Nanobody mutations against a bacterial HicB-like antitoxin

The binder covers a mostly helical surface of a bacterial HicB-like antitoxin domain protein, along with neighbouring strands and loops. Acidic side chains lie toward one end of this surface, and leucine, alanine and tyrosine form a hydrophobic patch toward the other.

Target sequence: MNAIYKLPLILEPQPEGGYTITCPLLPNLITEADTLEEVIPNVSDALQALIEAYQDLNQPLPAVLMPI

Starting nanobody: QVQLVESGGGSVQAGGSLRLSCAASGNYSSLTAVGWFRQGPGKEREGVASIFRPTPTPYYTDSVKGRFTISQDNAKNTIYLQMNSLKPEDTAMYFCAGLVMFHSRSRRSYNYMYWGRGTQVTVSS

This is the structural model for those sequences.
């Protein structure tokens, strides 16, 4: 993944520790992290899977994921 | 696990209509996306219509916009494709598909695609 994205993220603390991570602009971008330092790598991983899902469905990427 | 079985294919004259159904069994609610694909003779399989959940805004490939409508009946675990104003170019094997997305704290998120066996649609001029 060599693209840069500006995505607002919502981090919700989990009772057992860690975070649930969602994105208002991409409702299907949902992941988790154990620590704050893992947020960006885990979001990048989940975003790659989401991009692959659009490709698998032969559907163009949403505008927010188009390179600037 | 999800199993998909299509029905409703057949032969029709150009300008006619068909409605395809896709019965899903198993964990239908786990599908992040549902859709229809088609493969014409000697062609690669192509996406026709799809819905990403939880935002059920349909996508259609350009060649079918205004003519085809994808819909769901979640009470019946069934996905439909209403095909109107059919053209000979729409002749293909039509496949129902379902996609599951798996998220992982260990950076191993992935997708899995379930496929039906297909139903033939033949449009004669």

All structures and outcomes here are computed predictions that no experiment has verified. Numbering runs sequentially along each chain and follows no antibody scheme. Target residues are labelled as such, and all others belong to the binder. Each step mutates the running best, initially the starting nanobody.

1. S50L/R105K. Ser50 in CDR2 hydrogen-bonds to target Gln59, and Arg105 in CDR3 forms salt bridges with target Glu32 and Asp34. When the pair is introduced, predicted binding declines sharply, and it is dropped. No reliable pose emerges. Leucine cannot make the serine's hydrogen bond, which may contribute.

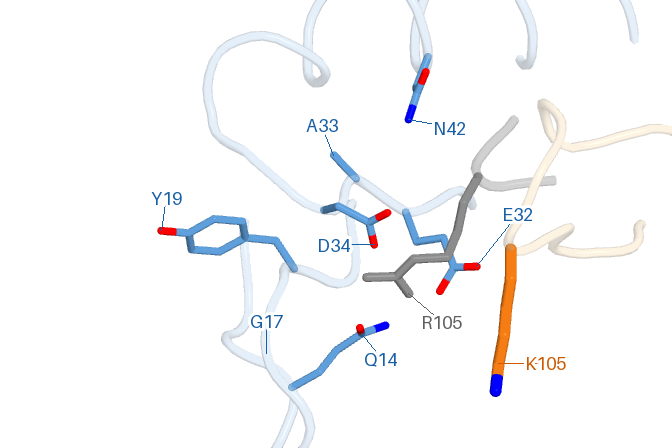
R105K near target Glu32 and Asp34, with the old side chain gray, the new one orange and target residues blue. Here and below, any dashes link polar atoms that lie close in one sampled model; the text goes by what most predictions agree on, which may be fewer bonds.

2. T32N/F52Y/S109D. Thr32 in CDR1 grazes target Asn28, Phe52 in CDR2 packs against target Asn28, Leu50, Ala53, Tyr54 and Leu57, and Ser109 in CDR3 hydrogen-bonds to target Asp45. With these mutations, affinity is expected to fall steeply, so none is kept. The model cannot place the binder. Plausible causes are a hydroxyl in the hydrophobic patch and repulsion between aspartates.

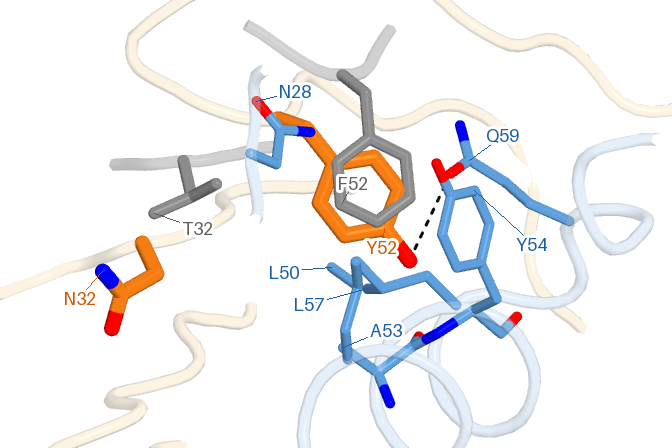
F52Y and T32N beside target Asn28, Leu50 and Tyr54.

3. H103S/R105K/R107T. In CDR3, His103 hydrogen-bonds to the target Ile30 backbone, Arg105 pairs with target Glu32 and Asp34, and Arg107 with target Glu38. The model suggests that affinity stays about where it was, and the running best stands. Lys105 keeps both salt bridges, while Ser103 and Thr107 make only glancing contact, so the histidine and Arg107 appear dispensable.

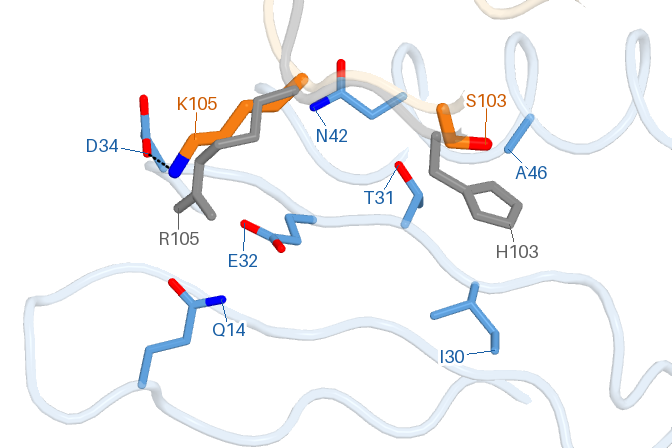
R105K and H103S with target Ile30, Glu32 and Asp34.

4. T55I/L99P/S109R. Thr55 in CDR2 brushes target Pro27, Leu99 in CDR3 rests on target Ala53 and Leu57, and Ser109 bonds to target Asp45. When these enter the running best, computed binding drops heavily, and they are discarded. No dependable complex forms. Proline may distort the base of CDR3, or arginine may crowd the serine's site.

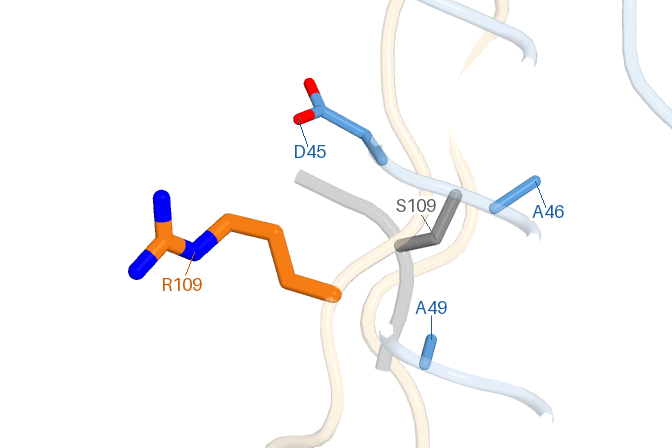
S109R next to target Asp45, Ala46 and Ala49.

5. F52I/M101L/M113D. Phe52 covers the hydrophobic patch, while Met101 and Met113 in CDR3 touch target Leu50 and Asp56, respectively. In this case predicted affinity decreases greatly, and the set is rejected. The pose is unresolved, but Asp113 would put like charges together, and isoleucine offers less packing surface than a ring.

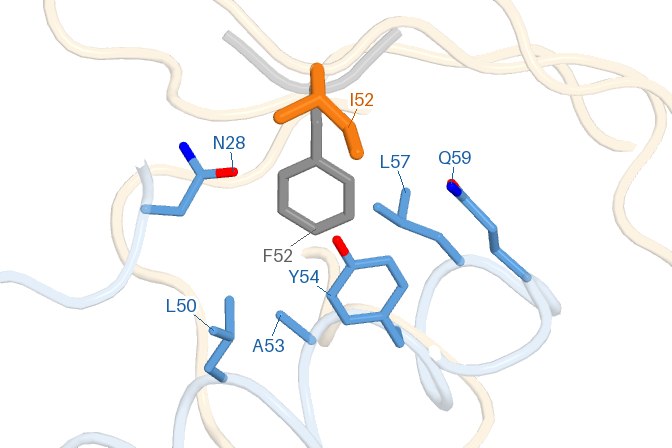
F52I laid onto the earlier design's pose, among target Leu50, Tyr54 and Leu57.

6. F52W/H103A. Phe52 sits on the patch, and His103 lies along target Ile30 and Thr31. The model leaves affinity roughly unchanged, so the pair is not adopted. Trp52 retains the packing and adds a hydrogen bond to target Gln59, while Ala103 touches only target Thr31. Lost hydrogen bonds, from His103 and from the Arg53 backbone to target Asn28, may offset the gain.

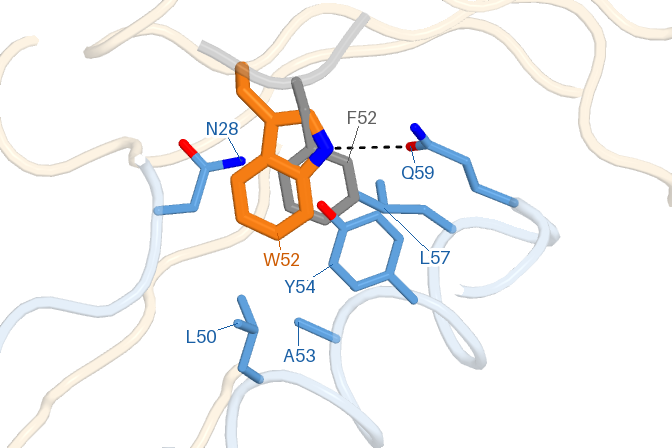
F52W with target Tyr54, Leu57 and Gln59.

7. F52I/R105N. These replace the ring on the patch and the charge facing target Glu32 and Asp34. When both are introduced, modelled binding declines, and neither is kept. Ile52 reaches target Asn28, Tyr54 and Leu57 but misses target Leu50 and Ala53, and Asn105 finds no lasting partner. Thinner packing and missing salt bridges could each explain the decline.

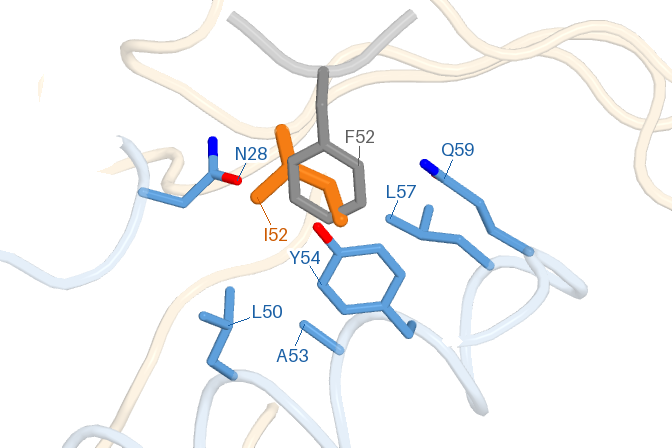
F52I with target Asn28, Leu50, Ala53 and Tyr54.

8. F52Y/Y59W. Phe52 occupies the patch, and Tyr59, also in CDR2, lies against target Gln59 and Pro60. With this pair, affinity is predicted to decrease sharply, and the running best stands. No convincing pose is found. Both positions stay aromatic, so ring size or hydroxyl placement probably matters at one or both.

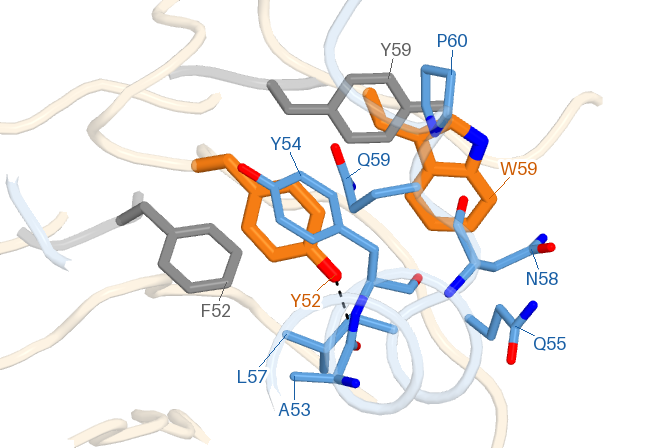
F52Y and Y59W near target Tyr54, Gln59 and Pro60.

9. Y110F/M113R. Tyr110 in CDR3 skims target Ala49, and Met113 leans on target Asp56. The model suggests lower affinity than before, and the pair is dropped. Phe110 remains peripheral, and Arg113 adds a hydrogen bond to the target Asp56 backbone without forming a salt bridge. Ala33 and Leu99 lose target Leu57 as Ser50 gains it, a shift that may cost more than the bond returns.

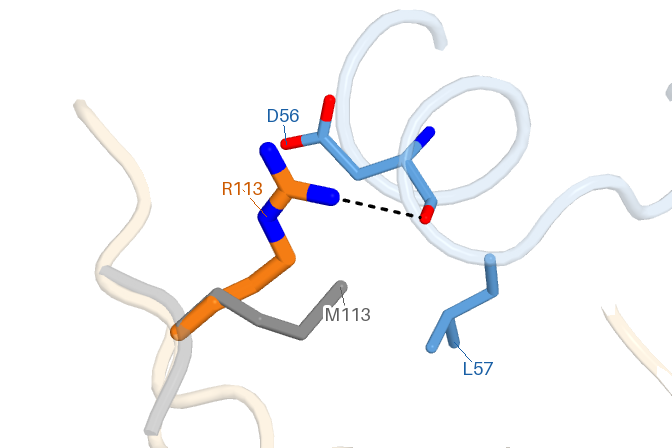
M113R beside target Asp56 and Leu57.

10. A33Y/F52L/R107W. Ala33 in CDR1 and Phe52 both touch target Leu57, and Arg107 contacts target Glu38, Pro41, Asn42 and Asp45. When these are introduced, predicted binding falls far, and they are discarded. The binder has no settled placement. Tyrosine may be too bulky for the alanine's space, and leucine may cover the patch poorly.

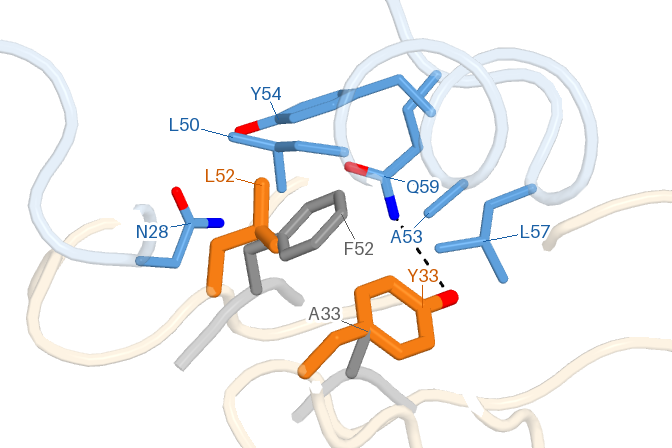
F52L and A33Y with target Leu50, Ala53 and Leu57.

11. F52W/R53M/R105K. Phe52 covers the patch, the Arg53 backbone bonds to target Asn28, and Arg105 pairs with target Glu32 and Asp34. With these mutations, affinity is expected to increase, and all three join the running best. Trp52 packs on the patch and hydrogen-bonds to target Gln59, Met53 preserves the backbone bond, and Lys105 keeps both salt bridges. Ala33 and Leu99 lose their packing on target Leu57. The indole may help by combining a broad face with a hydrogen-bond donor, but Trp52 and Lys105 each appear in an earlier neutral set, so no single mutation earns the credit.

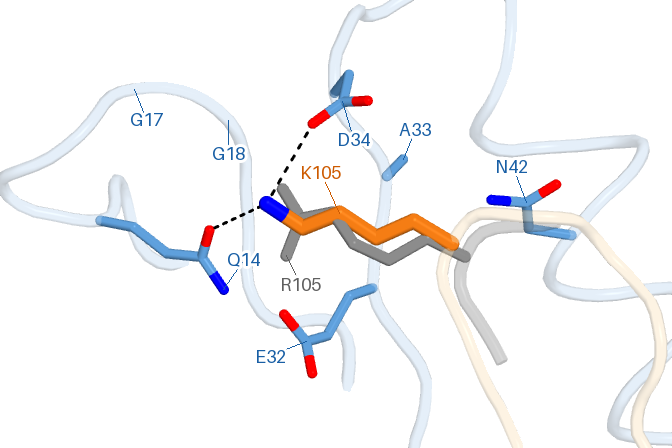
R105K with target Gln14, Glu32 and Asp34.

12. Y59F/R108F. Tyr59 rests on target Gln59 and Pro60, and Arg108 in CDR3 now only grazes target Asp45. The model puts affinity about where it was, and the pair is not retained. Both phenylalanines reproduce the old contacts, suggesting that position 59 works through its ring and can spare the hydroxyl.

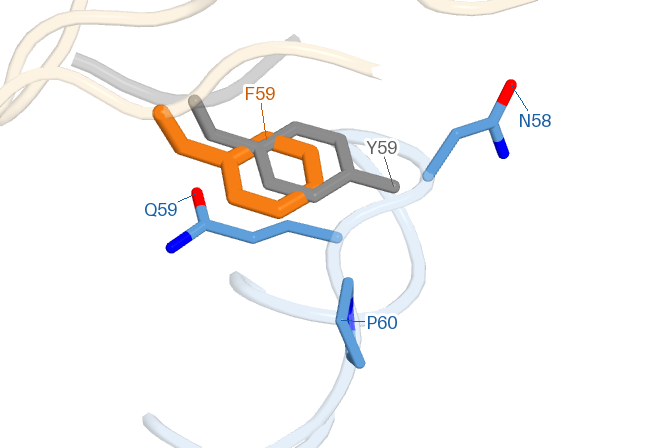
Y59F against target Asn58, Gln59 and Pro60.

13. A33P/Y59T/M113L. Ala33 brushes target Leu57, Tyr59 covers target Gln59 and Pro60, and Met113 touches target Asp56 and Leu57. When these are introduced, computed binding declines steeply, and they are rejected. There is no trustworthy pose to inspect. Losing the ring at 59 or straining the backbone with proline could be responsible.

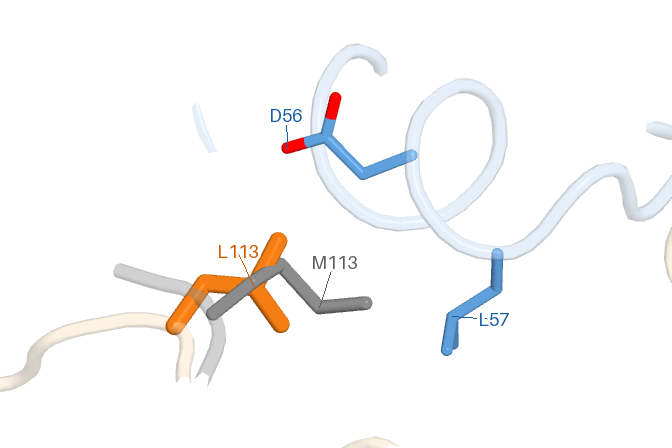
M113L laid onto the earlier design's pose, beside target Asp56 and Leu57.

14. W52Y/L99M. Trp52 spans the patch and bonds to target Gln59, while Leu99 touches target Ala53. In this case predicted affinity decreases greatly, and the running best stands. The complex is unresolved, as in both earlier sets containing Tyr52. That casts suspicion on its hydroxyl, although other mutations always accompany it.

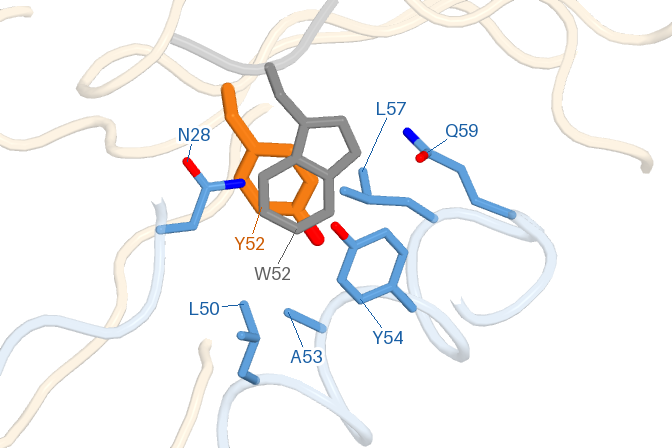
W52Y among target Leu50, Tyr54, Leu57 and Gln59.

15. S106Y/N111P. In CDR3, Ser106 has no stable partner, and Asn111 hydrogen-bonds to the target Ala49 backbone. The model suggests higher affinity than before, and both mutations are carried forward. Tyr106 hydrogen-bonds to target Asp34, and Pro111 packs against target Ala49, Glu52 and Ala53. Arg108 gains a salt bridge to target Glu52 and Leu99 regains target Leu57, though Met101 loses target Leu50 and Ala53. Tyrosine's reach and proline's rigid fit against the helix alanines may both contribute.

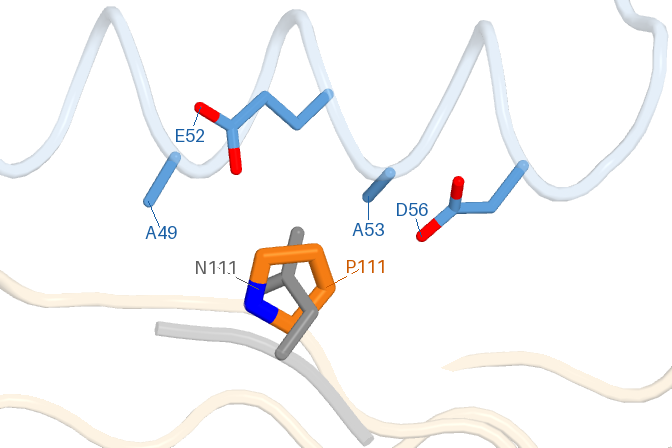
N111P against target Ala49, Glu52 and Ala53.

16. Y59L/L99M/M101Y. Tyr59 lies on target Gln59 and Pro60, Leu99 on target Ala53 and Leu57, and Met101 on target Ala49. When these enter the running best, predicted binding drops sharply, and none is kept. No clear pose results. Reshaping three packing side chains together may spoil the fit to helix and loop.

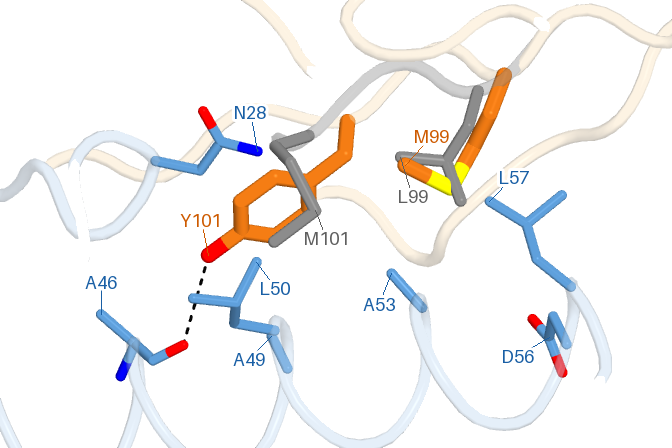
M101Y and L99M near target Ala49, Ala53 and Leu57.

17. W52H/Y59V. Trp52 covers the patch, and both rings contact target Gln59. With this pair, affinity is expected to fall heavily, and it is discarded. The model finds no firm placement, perhaps because the smaller side chains leave too much surface uncovered.

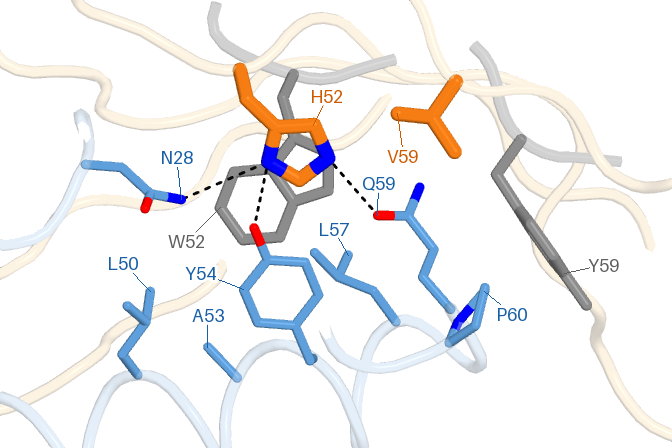
W52H and Y59V with target Tyr54, Leu57, Gln59 and Pro60.

18. T55D/R108K. Thr55 makes no lasting contact, and Arg108 pairs with target Glu52. The model leaves affinity far lower than before, and the pair is dropped. Asp55 also lacks a partner, Lys108 lies against target Asp45 without a salt bridge, and Leu99 loses target Leu57. The lost bridge or extra negative charge near an acidic target may matter. Arg108 is replaceable in step 12, but that design lacks the bridge. The contacts only partly explain so large a fall.

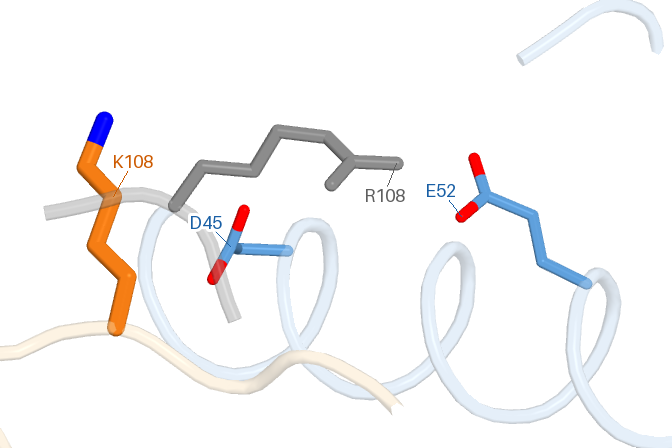
R108K with target Asp45 and Glu52.

19. Y59F/M101L/R107K. Tyr59 rests on target Gln59 and Pro60, Met101 touches target Ala49, and Arg107 skims target Asp45. When these are introduced, predicted binding holds about steady, and the running best stands. Phe59 keeps the ring contacts, Leu101 reaches target Ala49 and Leu50, and Lys107 stays peripheral. Each swap apparently preserves the chemistry its site needs.

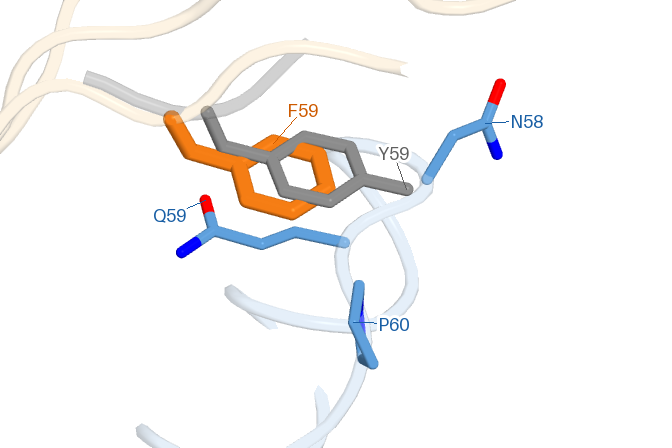
Y59F beside target Gln59 and Pro60.

The best design overall comes from step 15 and carries F52W/R53M/R105K/S106Y/N111P. It is predicted to bind better than the start, with moderate confidence in its interface.

Final nanobody: QVQLVESGGGSVQAGGSLRLSCAASGNYSSLTAVGWFRQGPGKEREGVASIWMPTPTPYYTDSVKGRFTISQDNAKNTIYLQMNSLKPEDTAMYFCAGLVMFHSKYRRSYPYMYWGRGTQVTVSS

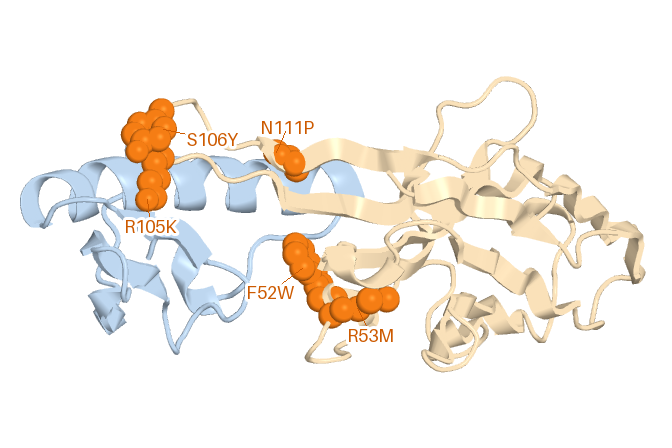
The final complex, with the target pale blue, the binder pale orange and side chains that differ from the start as orange spheres.

The predictions favor a large aromatic residue at position 52, tryptophan or phenylalanine, over target Leu50, Tyr54 and Leu57, and tyrosine or phenylalanine at 59 against target Gln59 and Pro60. Along the helix they favor nonpolar packing from Leu99, Pro111, Met113 and methionine or leucine at 101. The acidic surface suits positive charges and hydrogen-bond donors: lysine or arginine at 105 for target Glu32 and Asp34, Tyr106 for target Asp34, Arg108 for target Glu52, and a small Ser109 for target Asp45. Positions 103 and 107 appear to tolerate smaller residues.

The predictions disfavor tyrosine or smaller side chains at 52, tryptophan or nonaromatic residues at 59, replacement of Leu99, and charges at 109 or 113. These cautions are inferences, since each comes from mutations tested in combination.